Target, the probable bacterial chemoreceptor glutamine deamidase CheD: MTQRERVSISEFRLATAPVVLVSYGLGSCLAIALWDGQRQQGGLAHTLLPTLRAVPGERQTKYVDAAIRLMFAALLEKGSDTANLCAKLAGGANMFALSQNGHGGIGARNIAAARVALADIGIDVAAEDVGGDFGRTVEFDLASGALTVRAARGREDRVL

Starting minibinder: SREEIEEIAEELYELGESELSVHEELANGGGMSEEEFEEEMNELNYEFDKAIDRLVKALEAAQ

Here is the predicted structure of the unmutated complex.
Amino acid sequence: MTQRERVSISEFRLATAPVVLVSYGLGSCLAIALWDGQRQQGGLAHTLLPTLRAVPGERQTKYVDAAIRLMFAALLEKGSDTANLCAKLAGGANMFALSQNGHGGIGARNIAAARVALADIGIDVAAEDVGGDFGRTVEFDLASGALTVRAARGREDRVL
Amino acid sequence: SREEIEEIAEELYELGESELSVHEELANGGGMSEEEFEEEMNELNYEFDKAIDRLVKALEAAQ
Repeated sequence: MTQRERVSISEFRLATAPVVLVSYGLGSCLAIALWDGQRQQGGLAHTLLPTLRAVPGERQTKYVDAAIRLMFAALLEKGSDTANLCAKLAGGANMFALSQNGHGGIGARNIAAARVALADIGIDVAAEDVGGDFGRTVEFDLASGALTVRAARGREDRVL
Repeated sequence: SREEIEEIAEELYELGESELSVHEELANGGGMSEEEFEEEMNELNYEFDKAIDRLVKALEAAQ
């Protein structure tokens, strides 16, 4: 039997098969999944802003770059090797169309920050469903490594 | 500082888009229970309240 665990805004959670991690409410927020297929373990982060700022008392995991580093370090502590890790990304939309620079916005900045941070630690992005102007929900299956993305009713689920 | 205020504004924007996304998920019948919906809304409201408190403090400090 699969076990479903929620990952709330501004946090990440680690899990092992047969857990399925679920995160709701992705707009311009970016969901970042790291998966170790050899150990069937990984993590899912729900991030809001691209780059860590030093704000007293605030969760560092709100930030894309910090969440990636913290999640990566936690997986290494649990025995993962970098060579066995891959990443999958979902989210980074612009739903309110309030970008002052055309297609740029917080969603795009979150995506760019994730690419930089993952490259810095040597993790490839294996799949992604990013951008657009619609909300997403994700389910990350630690047994298979599948990241299922659900969007508006008229859109089919995408499995990354 | 101005940078802090801009960051808080960006966070409020993100939280608004997240709220819309949660409502869309419920409307789409995607498997989120009413209990999960209430929990997601409570978490968003908490983050809104914290961000507003930070905004007020940042504006007061700028005087």

The binder has two helices joined by a loop. Helix 1 runs from the target's Arg53 and Lys62, past Leu48, Ile106 and the loops carrying Gly25 to Cys29, Met95 and Phe96, to Thr137 and Arg150. Helix 2 faces the target's Arg6 and Tyr24. Below, mutated residues belong to the binder and their contact partners to the target, and the parent is the best design so far.

All structures and binding changes here are computed, and none has been checked by measurement.

## Design 1

Problem: Glu25 packs against Tyr24, hydrogen-bonds to Thr137 and forms a salt bridge with Arg150. Glu43 grazes Ser8, and Arg54 pairs with Glu58 near Lys62. In which direction, if any, does E25A/E43Q/R54V move predicted binding?

Solution: Sharply downward. No reliable pose emerges, and the parent stays. Removing two salt bridges at once may contribute, but no single mutation can be blamed.

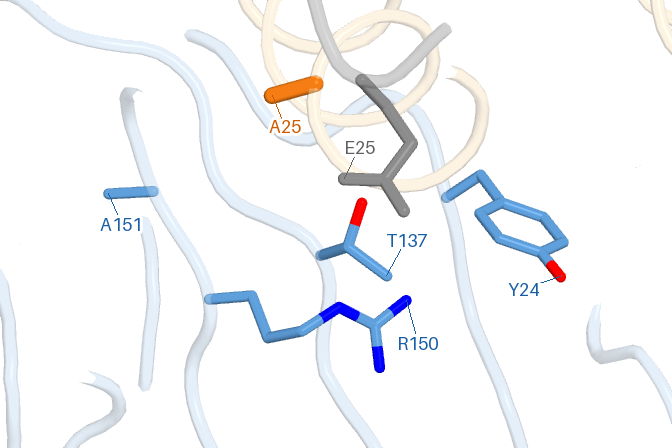
E25A overlaid on the parent's pose near target Tyr24, Thr137 and Arg150, with the old side chain gray, the new one orange and target residues blue. Dashes in these pictures mark polar contacts in a single prediction; the text goes by what most predictions agree on, which may be fewer bonds.

## Design 2

Problem: Ser18 and Ser21 hydrogen-bond to the backbones of Gly25 and Leu26, respectively. Ser21 also touches Gly25 and Met95, while Asn28 rests on Arg153. How does predicted binding shift, if at all, with S18A/S21A/N28D?

Solution: It shifts far downward, with no convincing placement, so the parent is kept. Alanine has no hydroxyl, and the target loop may be left without hydrogen-bond partners.

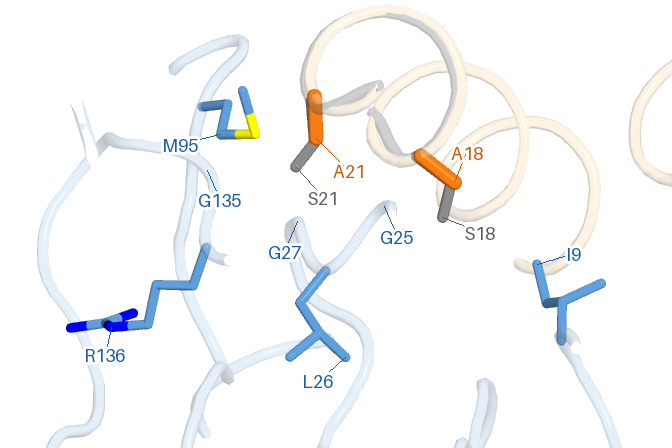
S18A and S21A overlaid on the parent's pose near target Gly25, Leu26 and Met95.

## Design 3

Problem: Glu7 touches Leu49 and pairs with Arg53, Leu20 lies against Met95 and Phe96, and Leu44 brushes Ile9. Would swapping the parent for E7Q/L20I/L44Y improve predicted binding?

Solution: No, it is a lateral change, and the parent stays. Gln7 hydrogen-bonds to Arg53, Ile20 keeps Phe96, and Tyr44 packs against Ile9. Binder Glu40 gains a hydrogen bond to target Ser8, while binder Ser21 loses its bond to target Leu26. A neutral polar partner seems adequate for Arg53.

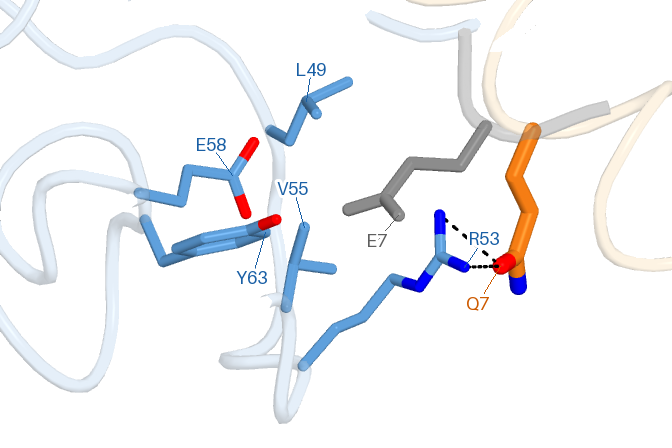
E7Q near target Leu49, Arg53 and Tyr63.

## Design 4

Problem: Ser18 bonds to the Gly25 backbone, Leu44 skims Ile9, and Arg54 pairs with Glu58. Is S18D/L44I/R54K a predicted upgrade over the parent?

Solution: No, it is a large downgrade with no dependable pose, and it is dropped. Aspartate normally cannot donate a hydrogen bond as serine does, and its charge may fit poorly against the loop. The two conservative mutations could also matter.

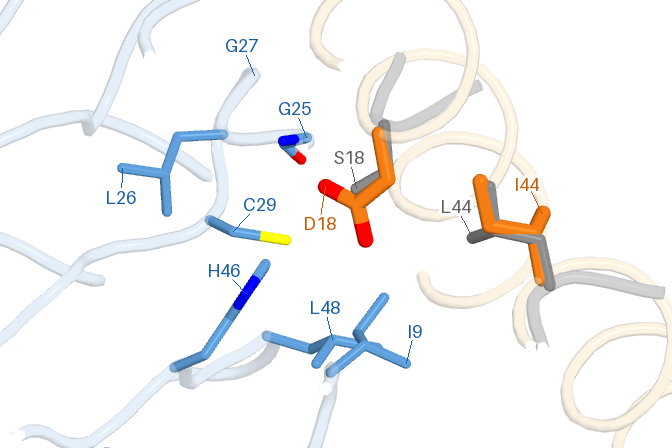
S18D and L44I overlaid on the parent's pose near target Ile9, Gly25 and Leu26.

## Design 5

Problem: Glu36 hydrogen-bonds to Tyr24, Glu40 touches that ring and pairs with Arg6, and Glu47 lightly contacts Ile9 and Arg59. What does E36K/E40Q/E47D do to predicted binding?

Solution: It weakens it greatly, leaving the pose uncertain, and the parent stands. Reversing one negative charge and removing another probably makes this patch less welcoming to the target's Arg6.

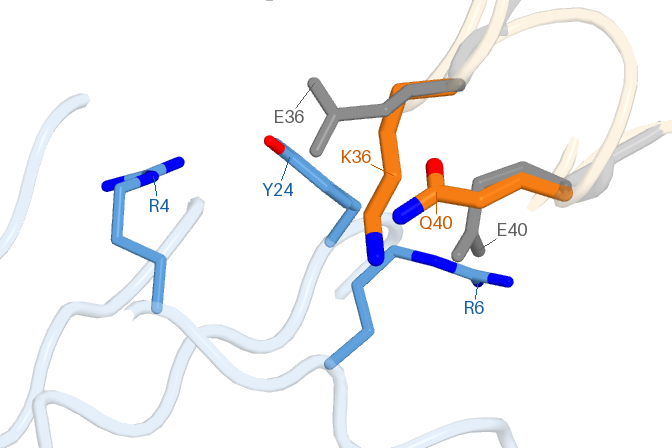
E36K and E40Q overlaid on the parent's pose near target Arg4, Arg6 and Tyr24.

## Design 6

Problem: Leu20 covers Met95 and Phe96, Glu25 engages Tyr24, Thr137 and Arg150, and Glu43 just reaches Ser8. Which way, if either, does predicted binding go with L20Y/E25L/E43D?

Solution: It shows no real change, so the parent remains. Tyr20 keeps both partners. Leu25 retains only Tyr24, and binder Gly30 loses its backbone bond to target Arg150. Asp43, however, pairs with Arg6 and hydrogen-bonds to Ser8, and binder Glu11 reaches target Leu48. These gains may offset the losses, so the salt bridge at binder position 25 appears dispensable here.

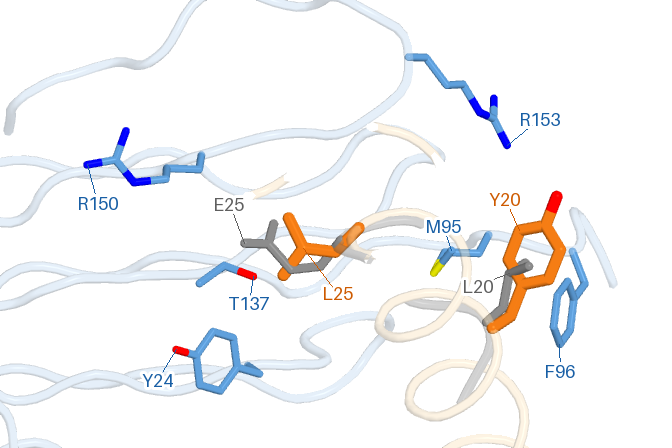
L20Y and E25L near target Tyr24, Met95, Phe96 and Arg150.

## Design 7

Problem: Glu25 pairs with Arg150, Glu40 pairs with Arg6, and both touch Tyr24. Leu44 is at the edge of Ile9. Does E25Q/E40W/L44D shift predicted binding?

Solution: It shifts steeply downward, no trustworthy pose is found, and the parent is retained. Since design 6 tolerates a neutral residue at binder position 25, a bulky tryptophan replacing Arg6's partner or a charge beside nonpolar Ile9 may be more to blame.

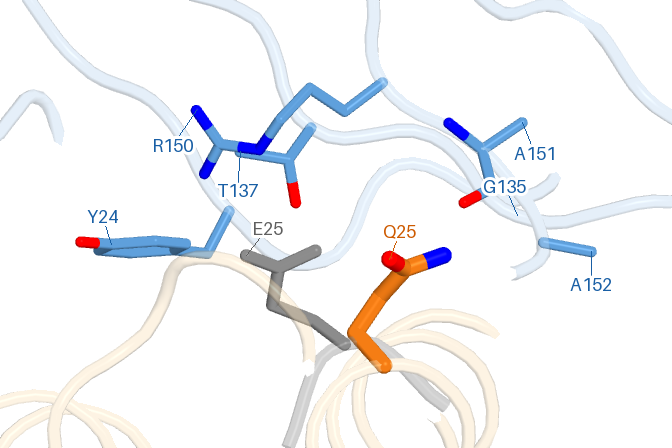
E25Q overlaid on the parent's pose near target Tyr24, Thr137 and Arg150.

## Design 8

Problem: Met32, in the binder's loop, lies on Tyr24. Glu36 hydrogen-bonds to the same tyrosine, and Glu39 pairs with Arg6. Would M32I/E36D/E39L improve on the parent's predicted binding?

Solution: Yes, it is an improvement and becomes the parent. Ile32 keeps Tyr24, Asp36 keeps the hydrogen bond and also touches Arg6, and Leu39 packs against Arg6 without a salt bridge. Elsewhere, binder Glu17 gains target Gly27, while binder Tyr13 loses target Ile106 and binder Ser21 loses its bond to target Leu26. The new side chains may fit more snugly around the ring and the arginine's nonpolar stem, though their contributions cannot be separated.

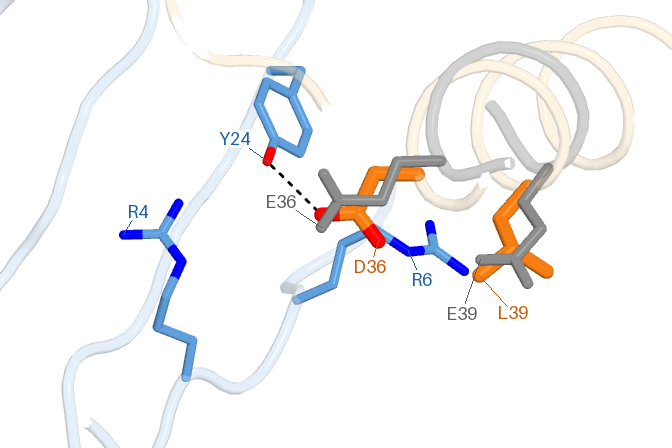
E36D and E39L near target Arg4, Arg6 and Tyr24.

## Design 9

Problem: Gly16 grazes Phe96, Glu25 holds Thr137 and Arg150, and Glu40 sits against Arg6 and Tyr24. Is G16K/E25R/E40P an upgrade in predicted binding?

Solution: No, it is a major downgrade and is discarded. The binder takes a different pose, where Lys16 has no steady partner, Arg25 bonds to the Asp133 backbone, and Pro40 touches only Tyr24. Repulsion from the target's Arg150 and a proline disturbing helix 2 are both plausible causes.

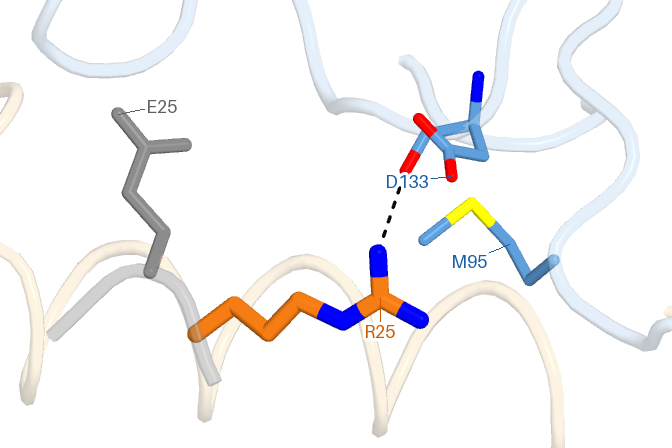
E25R near target Met95 and Asp133, with the parent overlaid on the new pose.

## Design 10

Problem: Glu4 brushes Arg53, and Ile32 rests on Tyr24. Glu17 nestles against Gly27, Met95 and Phe96, hydrogen-bonding to Ser28 and to the backbones of Ser28 and Met95. What does E4G/E17R/I32Q do to predicted binding?

Solution: It weakens it severely, with no settled pose, and the parent stays. A carboxylate suits a pocket of backbone NH groups and a hydroxyl, whereas arginine is itself a donor and probably cannot substitute.

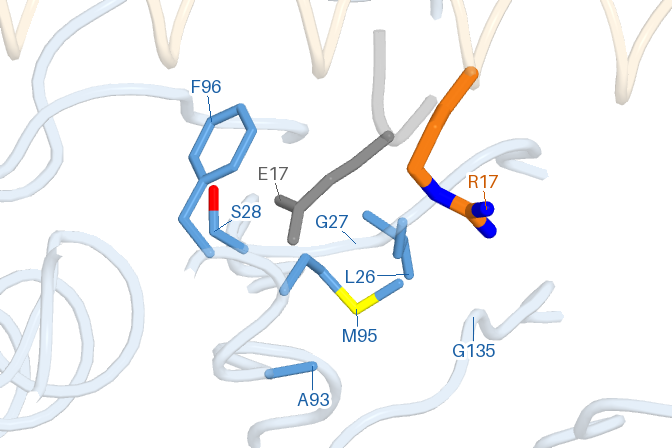
E17R near target Gly27, Ser28, Met95 and Phe96.

## Design 11

Problem: Glu17 bonds to Ser28 and Met95, Ser21 touches Gly25 and Met95, and Asp36 contacts Arg6 and bonds to Tyr24. In which direction, if any, does E17F/S21Y/D36M take predicted binding?

Solution: Far downward. The model cannot place the binder reliably, and the parent is kept. Phenylalanine and methionine cannot reproduce the carboxylates' hydrogen bonds, and two new rings may crowd the target's loops.

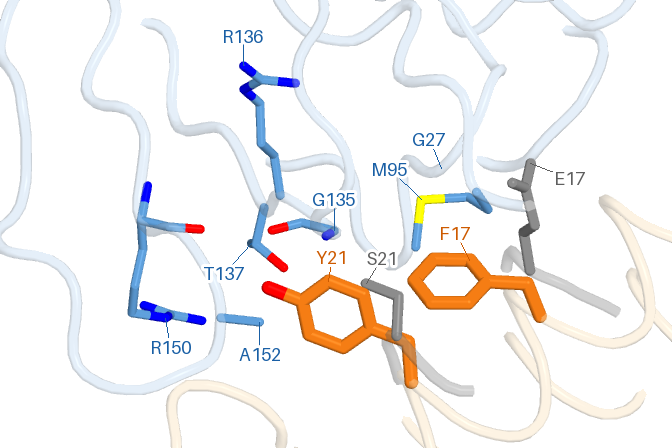
E17F and S21Y near target Gly27, Met95 and Gly135.

## Design 12

Problem: Glu3 and Gly31 only skim Arg53 and Arg150, respectively, while Glu40 touches Tyr24 and pairs with Arg6. How does predicted binding respond to E3D/G31N/E40G?

Solution: It shifts strongly downward, without a credible pose, so the parent stands. Glycine at position 40 removes the side-chain contacts and may loosen helix 2, although replacing Gly31 could also strain the binder's loop.

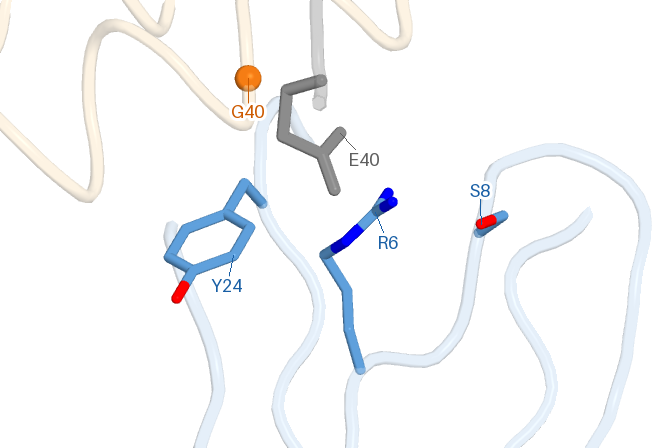
E40G near target Arg6, Ser8 and Tyr24.

## Design 13

Problem: Glu14 packs against Ser28, Leu48 and Ile106, and Leu20 against Met95. Glu25 contacts Tyr24, Thr137 and Arg150. Would replacing the parent with E14V/L20V/E25D improve predicted binding?

Solution: Yes, it is a large improvement and becomes the parent. Val14 sits against Leu48 and Ile106, Val20 touches both Met95 and Phe96, and Asp25 keeps the Thr137 hydrogen bond and Arg150 salt bridge. Binder Glu7 gains a hydrogen bond to target Tyr63, and binder Glu10 and Tyr13 reach target Ile106. Removing a charge from a nonpolar patch probably helps, and shorter side chains may let helix 1 settle closer, but no mutation is tested alone.

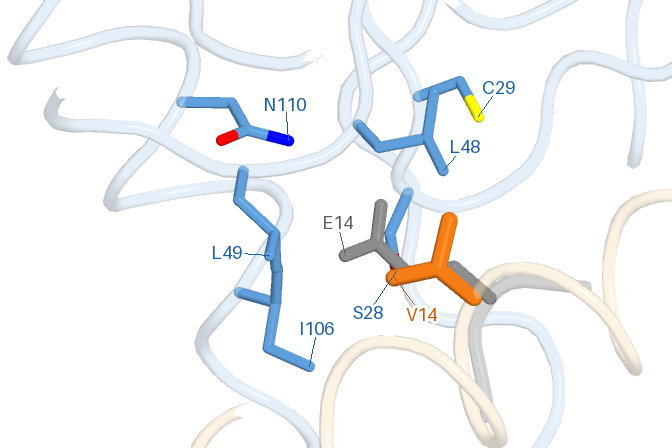
E14V near target Ser28, Leu48 and Ile106.

## Design 14

Problem: Glu7 contacts Leu49, Arg53 and Tyr63, and Ser21 touches Gly25 and Met95. Glu43 now pairs with Arg6 and bonds to Ser8. Is E7H/S21L/E43D a predicted upgrade?

Solution: No, it is a sideways move, and the parent stays. His7 hydrogen-bonds to Arg53 and Tyr63, Leu21 adds Leu26 and Gly135, and Asp43 keeps both partners. Binder Leu15 gains target Ile9 and Leu48, but binder Tyr13 and Glu17 lose hydrogen bonds to target Asn94 and Met95, respectively. The added packing may merely balance those losses.

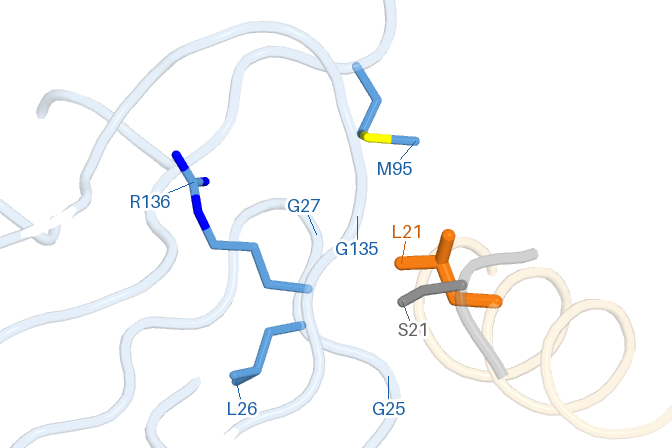
S21L near target Gly25, Leu26, Met95 and Gly135.

## Design 15

Problem: Val22 leans on Tyr24, the backbone of Gly30 bonds to Arg150, and Arg54 lies near the like-charged Lys62. What does V22E/G30P/R54H do to predicted binding?

Solution: It weakens it greatly, no firm pose appears, and the design is dropped. Proline may distort the binder's loop, and glutamate puts a charge against the target's ring. The contacts do not explain why histidine at position 54 would hurt.

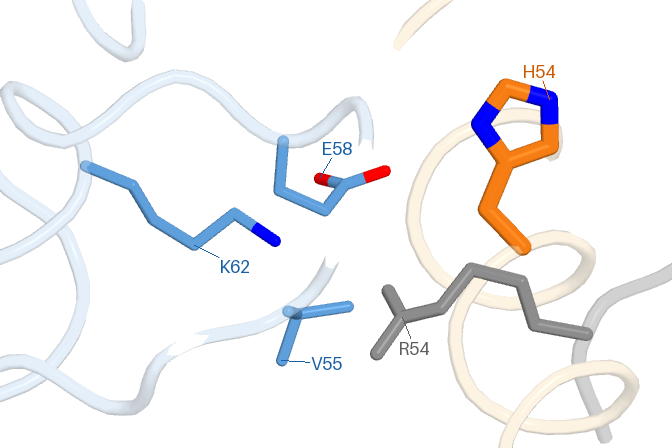
R54H overlaid on the parent's pose near target Val55, Glu58 and Lys62.

## Design 16

Problem: Glu17 bonds to Ser28 and Met95, Leu39 packs against Arg6, and Glu43 engages Arg6 and Ser8. Which way, if either, does E17P/L39F/E43D move predicted binding?

Solution: Steeply downward, so the parent remains. Phe39 and Asp43 keep their partners, but Pro17 only touches Met95 and Phe96, making no hydrogen bonds. Binder Tyr13 loses its bond to target Asn94, and binder Ser21 trades target Met95 for the Arg136 backbone. E43D is tolerated in designs 6 and 14, so the mid-helix proline is the likeliest cause.

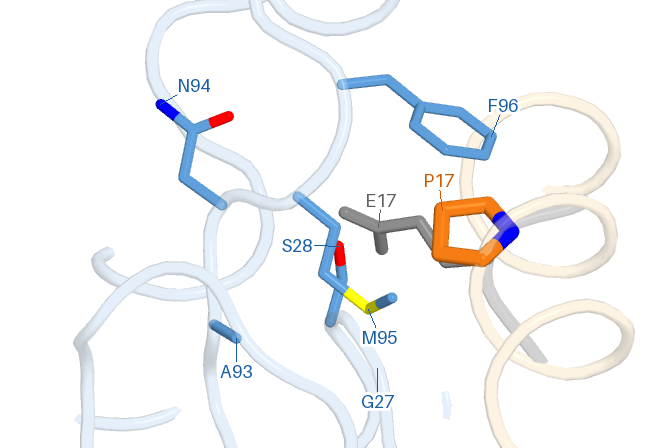
E17P near target Ser28, Asn94, Met95 and Phe96.

## What the target wants

The best is design 13, which adds E14V/L20V/E25D to the M32I/E36D/E39L of design 8. It has a confidently modelled interface and is predicted to bind far better than the start.

Final sequence: SREEIEEIAEELYVLGESEVSVHEDLANGGGISEEDFELEMNELNYEFDKAIDRLVKALEAAQ

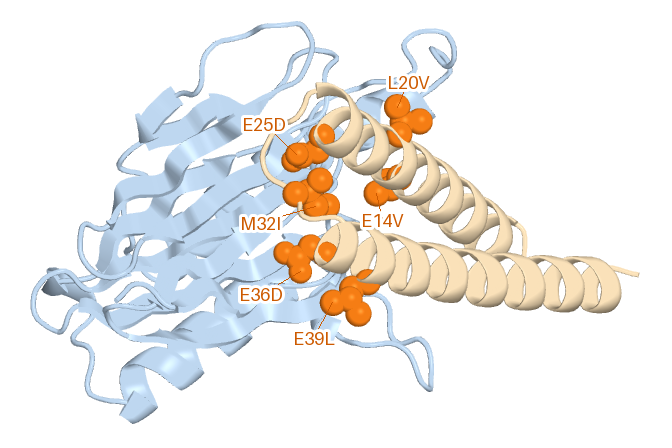
The final complex, with the target pale blue, the binder pale orange and side chains that differ from the start as orange spheres.

Because mutations come in groups, these preferences are inferences. On binder helix 1, the predictions favor Glu17 bonding to the target's Ser28 and Met95, with Ser18 beside target Gly25. They favor a compact nonpolar residue at position 14 for target Leu48 and Ile106, and a short acid at 25 for target Thr137 and Arg150, though leucine is tolerated there. Position 20 accepts varied hydrophobic side chains against target Met95 and Phe96, position 21 accepts serine or leucine, and position 7 accepts several polar partners for target Arg53.

Around the target's Arg6 and Tyr24, the predictions favor acids at binder positions 36, 40 and 43, alongside nonpolar residues at 22, 32 and 39.

Every design that replaces binder Glu17, Ser18, Glu40 or Arg54 is predicted to bind far worse, although the final contacts offer no reason for Arg54. The predictions favor keeping these residues, and avoiding prolines in the helices or loop and positive charges facing the target's Arg6 or Arg150.